Q: What surface of the target does the binder cover?

A: A mostly helical, largely hydrophobic patch and an adjoining loop on PhaE, a poly(3-hydroxyalkanoate) polymerase subunit from Nostoc. All structures and binding changes here are computed predictions, not observations.

Q: The target sequence is MGTQQNTCEISQLLKTFDALIQLSQASFDYQLVLADIWIKAFSELTRELASYEAKGETIDNWRQFLEVWSNIFDREFAQKFRSGDAQAIQGKFLKVGMRYWLEQQQLLEGVRKKLEVPICNQVDENKV

The starting design, a 64-residue minibinder, is MDEKRRKKALSAQSAMAKVMSILLKAASEGDGKITSSEIREILSALKEAERELKEVLEFEEFEE

In silico complex, binder last:
Amino acid sequence: MGTQQNTCEISQLLKTFDALIQLSQASFDYQLVLADIWIKAFSELTRELASYEAKGETIDNWRQFLEVWSNIFDREFAQKFRSGDAQAIQGKFLKVGMRYWLEQQQLLEGVRKKLEVPICNQVDENKV
Amino acid sequence: MDEKRRKKALSAQSAMAKVMSILLKAASEGDGKITSSEIREILSALKEAERELKEVLEFEEFEE
Repeated sequence: MGTQQNTCEISQLLKTFDALIQLSQASFDYQLVLADIWIKAFSELTRELASYEAKGETIDNWRQFLEVWSNIFDREFAQKFRSGDAQAIQGKFLKVGMRYWLEQQQLLEGVRKKLEVPICNQVDENKV
Repeated sequence: MDEKRRKKALSAQSAMAKVMSILLKAASEGDGKITSSEIREILSALKEAERELKEVLEFEEFEE
């Protein structure tokens, strides 16, 4: 069994590490939502460009191409985020991101308090 | 488990970056026009990226 101060430090480190793991997982889940949007947008864009190729047409203005792309993506994004599941994944990503920031600040505050009398139990690390 | 999913997600991100790189090159090198040859290159890149992204989603489907 470690000292009370060591136990307090380990507990805060574990909380911060846990928050980082959950953030990584929530970020991955959010990226999967974006990947689904990209797949559908790519499929629609492919259909539009295949029409141009079949007619032997060129795209005379690259900004017109980007506008077509942007409209497709906006439509697919809006349709995906009508889903409560997608909204929940986005919300969880934001929530765990704020939790990670908070845990990191508490870890840093614990380091600052080592220059003062620790509040997490009054038994200092026995320096024997 | 998380390592396998992370590797698949990185592969999907790489495919998306490849598509964006091709689009940026087409926009920056021309005089604002996209030729039929460039359209064919973009179509090939989109199909490749779609295939890689579907692998990521199919892996997640097996986890569920």

Does the first mutation, A26G in binder helix 1, help or hurt?

A: It is predicted to help greatly, and becomes the current lead. The starting design cannot be placed reliably, whereas the variant settles with G26 grazing target W62 and L66. Losing the methyl group may let the helix approach more closely.

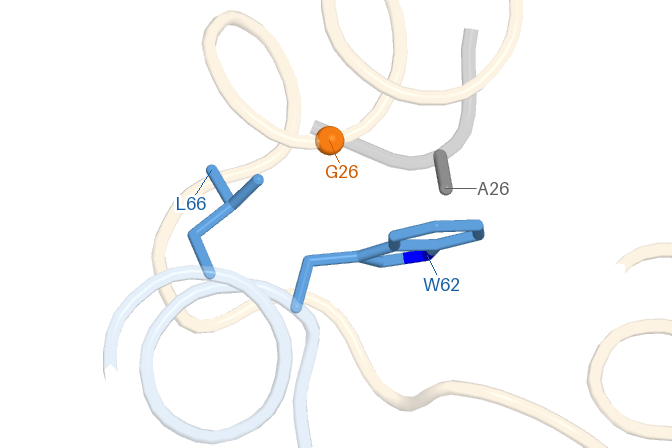
A26G near target W62 and L66, with the old binder laid onto the new pose, the old side chain gray, the new orange and target residues blue. Throughout, dashed lines are the polar contacts of just the one model drawn; the description keeps to bonds found in a majority of the models.

Q: Tell me whether K33R, in the binder's loop, leaves binding better or worse than the current lead.

A: Far worse, by prediction. K33 only brushes target D60, N61 and W62, yet with arginine no reliable placement emerges. The charge is unchanged, and those light contacts don't explain the loss.

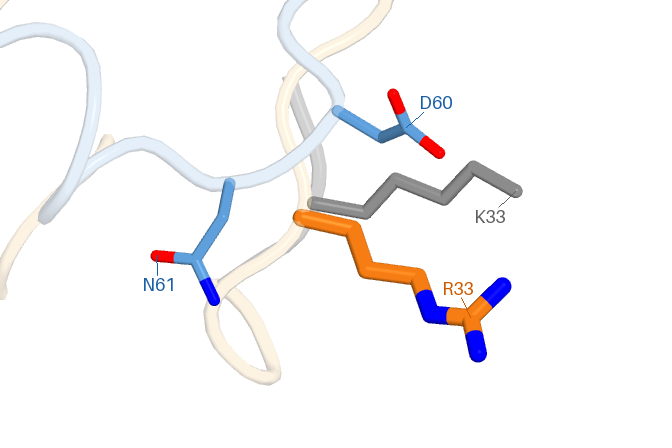
K33R with target D60 and N61.

Q: Would the binder bind better or worse after A27I, in helix 1?

A: Much worse, the model suggests. A27 lightly touches target L66, and with isoleucine the pose becomes uncertain. A branched side chain may crowd this close approach.

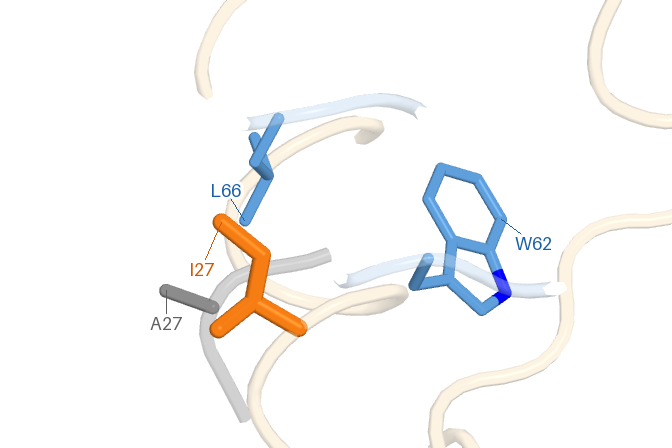
A27I, laid onto the earlier design's pose, with target W62 and L66.

Q: Would swapping the current lead for the E50S variant improve our hit?

A: No, a large predicted setback. E50, in helix 2, rests against target S43, while serine only skims I39 and F42. Binder M16 and V19 also leave F42. Serine may be too short to fill this space.

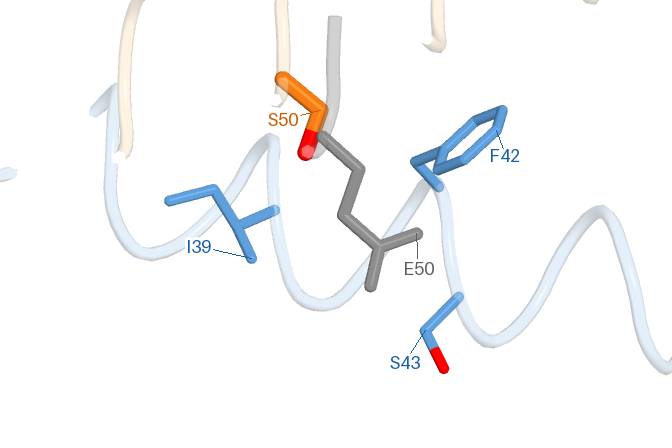
E50S with target I39, F42 and S43.

Q: Does L46M, also in helix 2, help or hurt?

A: It is expected to help, and joins G26 in the current lead. Leucine lies against target F42 and L45; methionine keeps both and reaches W69. Its longer, flexible chain probably fits better among the aromatic rings.

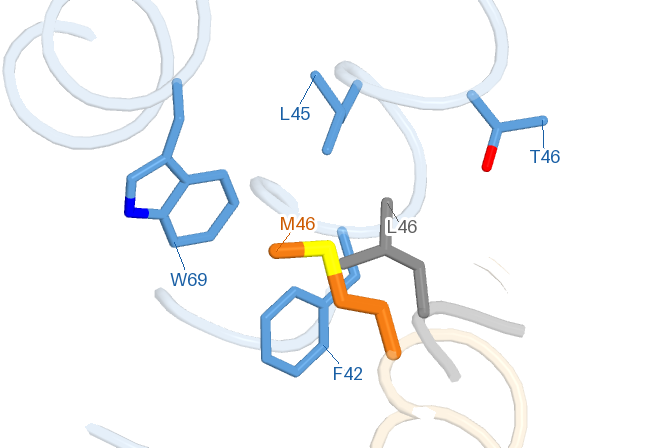
L46M with target F42, L45, T46 and W69.

Q: Tell me whether the loop mutation I34S makes binding better or worse.

A: Far worse, as modelled. I34 nestles against target I59, D60, N61, W62 and F65, with a backbone-to-backbone hydrogen bond to D60. Serine hydrogen-bonds to the D60 and N61 backbone but packs only against W62. Polar bonds apparently cannot replace the hydrophobic bulk.

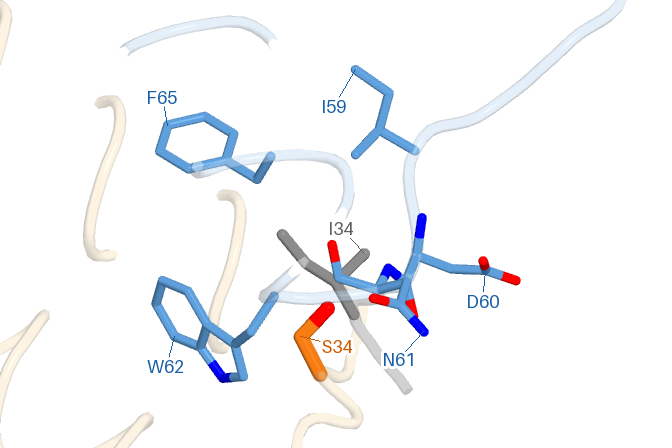
I34S with target I59, D60, N61, W62 and F65.

Q: Would binding be better or worse after L53F, in helix 2?

A: Worse, in the prediction. Leucine contacts target A35 and I39; phenylalanine keeps only A35, and binder M16, V19 and A49 lose F42. The rigid ring may shift how the helices sit.

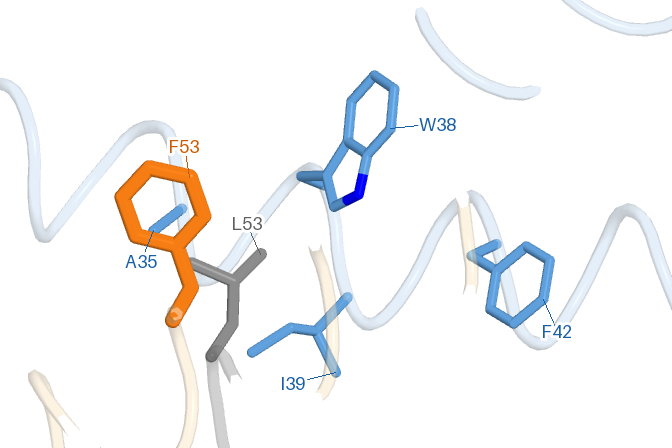
L53F with target A35, W38, I39 and F42.

Q: Would a variant combining I22M in helix 1, I34V in the loop and E38P in helix 2 improve our hit?

A: No, a large computed setback. Binder positions 22 and 38 keep their contacts with target W62, but V34 merely grazes D60 and N61, giving up isoleucine's packing and backbone bond. Proline may also disturb the helix. This step cannot separate the causes.

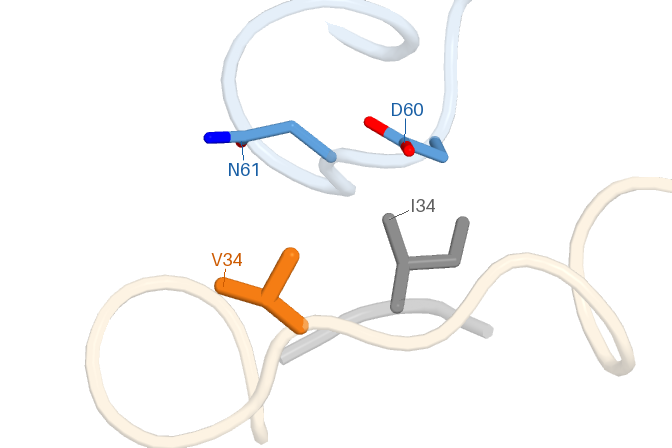
I34V with target D60 and N61, the old binder laid onto the new pose.

Q: Does K33V help or hurt?

A: Neither, by prediction, so lysine stays. Valine brushes target D60, N61 and W62 just as lysine does, suggesting that the positive charge is dispensable.

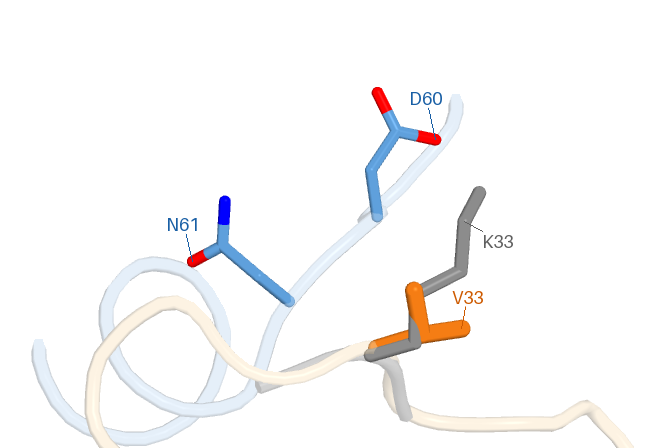
K33V with target D60 and N61.

Q: Tell me how D31I and K33H in the loop, plus K54R in helix 2, compare with the current lead.

A: Predicted binding is far worse. I31 gives up aspartate's salt bridge to target R63 and finds no steady partner. H33 gains a hydrogen bond to the target D60 backbone, and R54 meets I39 as lysine does. The lost bridge is a plausible cause, but no step isolates it.

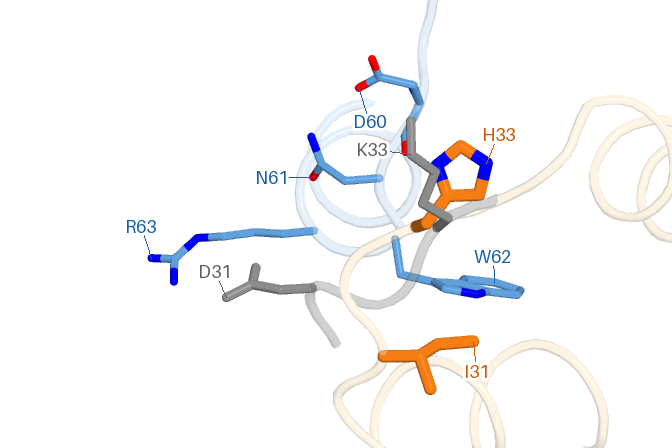
K33H and D31I with target D60, N61, W62 and R63.

Q: Would binding be better or worse with E29I in helix 1, I34M and E50Y together?

A: Better, as computed, and all three enter the current lead. I29 stays against target W62, without glutamate's hydrogen bond. M34 loses I59 but keeps the other loop contacts, F65 and the D60 backbone bond. Y50 covers I39 as well as F42, which E50 touches in the previous lead. Binder D31 and E38 gain hydrogen bonds to N61 and W62, respectively. More hydrophobic coverage may help, but no single mutation can take credit.

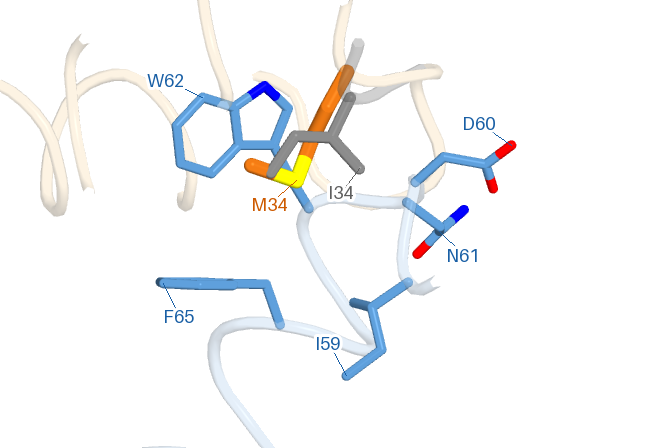
I34M with target I59, D60, N61, W62 and F65.

Q: Would swapping in K33D improve our hit?

A: No, a predicted setback. Aspartate, like lysine, only skims the target loop, but binder G30 loses its backbone bond to W62 and D31 its salt bridge to R63. Repulsion from target D60 may unsettle the loop, though charge cannot explain the arginine result.

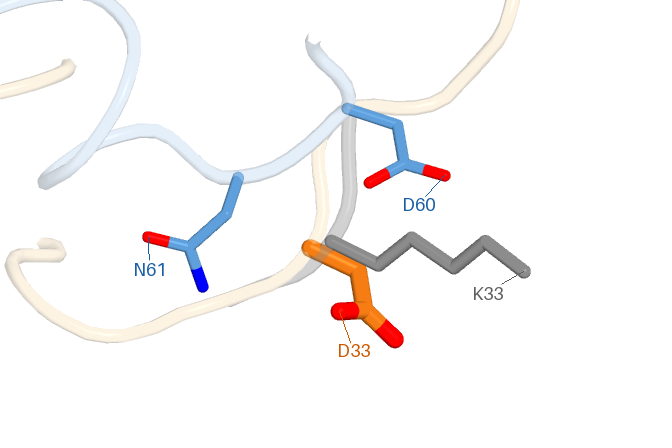
K33D with target D60 and N61.

Q: Does K54Q help or hurt?

A: Neither; modelled binding is about equal, and K54 stays. Both side chains lean on target I39, probably through their carbon stems, so the tip may matter little.

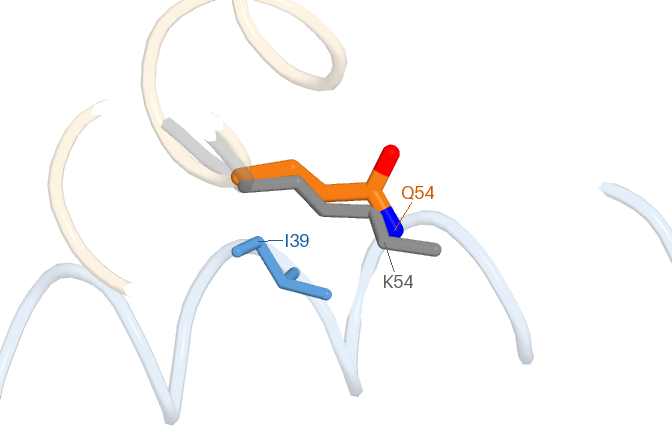
K54Q with target I39.

Q: Tell me whether L57E, in helix 2, leaves binding better or worse.

A: Far worse, the model predicts. Leucine sits against target L32, A35, D36 and I39. Glutamate retains packing only with I39 and brings negative charge close to D36, probably adding repulsion to the lost hydrophobic contact.

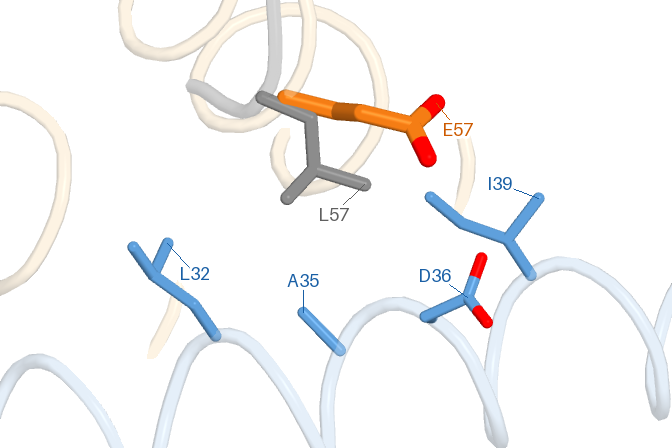
L57E with target L32, A35, D36 and I39.

Q: Would the binder bind better or worse after Y50K?

A: Worse, by prediction. Lysine keeps target F42 and hydrogen-bonds to S43 but loses I39, while binder L23 and L43 leave F65. This suggests tyrosine's broad ring contributes to the current lead.

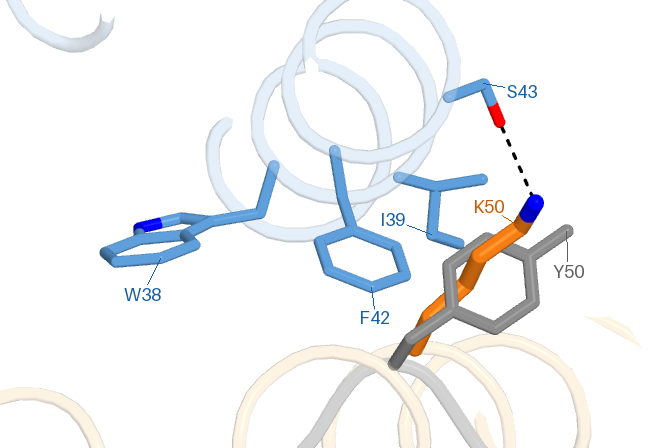
Y50K with target W38, I39, F42 and S43.

Q: Would the L57G variant improve our hit?

A: No, a predicted setback. Glycine makes no steady contact with leucine's former partners, and binder E60 loses target F28. The drop is smaller than with glutamate, consistent with an empty space costing less than a repelling charge.

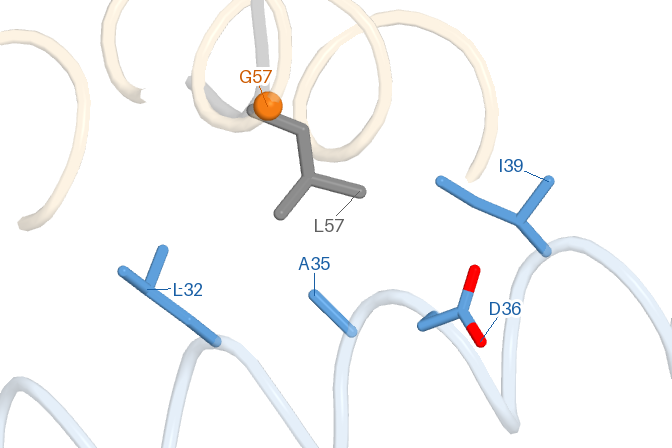
L57G with target L32, A35, D36 and I39.

Q: Which design comes out best?

A: The one carrying A26G, E29I, I34M, L46M and E50Y, with a confidently modelled interface and far better predicted binding than the start. Its sequence is MDEKRRKKALSAQSAMAKVMSILLKGASIGDGKMTSSEIREILSAMKEAYRELKEVLEFEEFEE

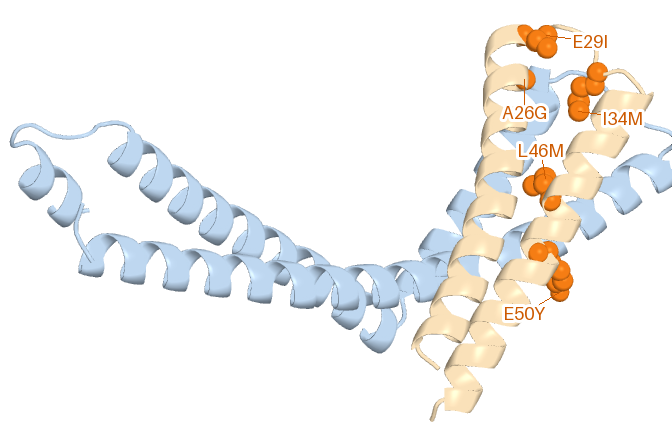
The final complex, target pale blue and binder pale orange, with side chains that differ from the start as orange spheres.

Q: What does this target want from a binder?

A: The predictions favor a hydrophobic stripe along binder helix 2. Methionine at 46 reaches among target W38, F42, L45, F65 and W69, tyrosine at 50 covers I39 and F42, and leucines at 53 and 57 continue over A35 toward L32.

At the target loop, they favor a sizeable hydrophobic residue at binder 34, isoleucine or methionine, against W62 and F65. Binder G30, G32 and M34 supply backbone hydrogen bonds, and D31 pairs with target R63. Helix 1 fares best with small residues at 26 and 27, near target L66.

The predictions disfavor serine at binder 34 or 50, lysine at 50, phenylalanine at 53, and glycine at 57 or, especially, glutamate there beside target D36. Binder position 54 tolerates glutamine, and 33 tolerates valine but neither arginine nor aspartate, so even a lightly touching position needs care.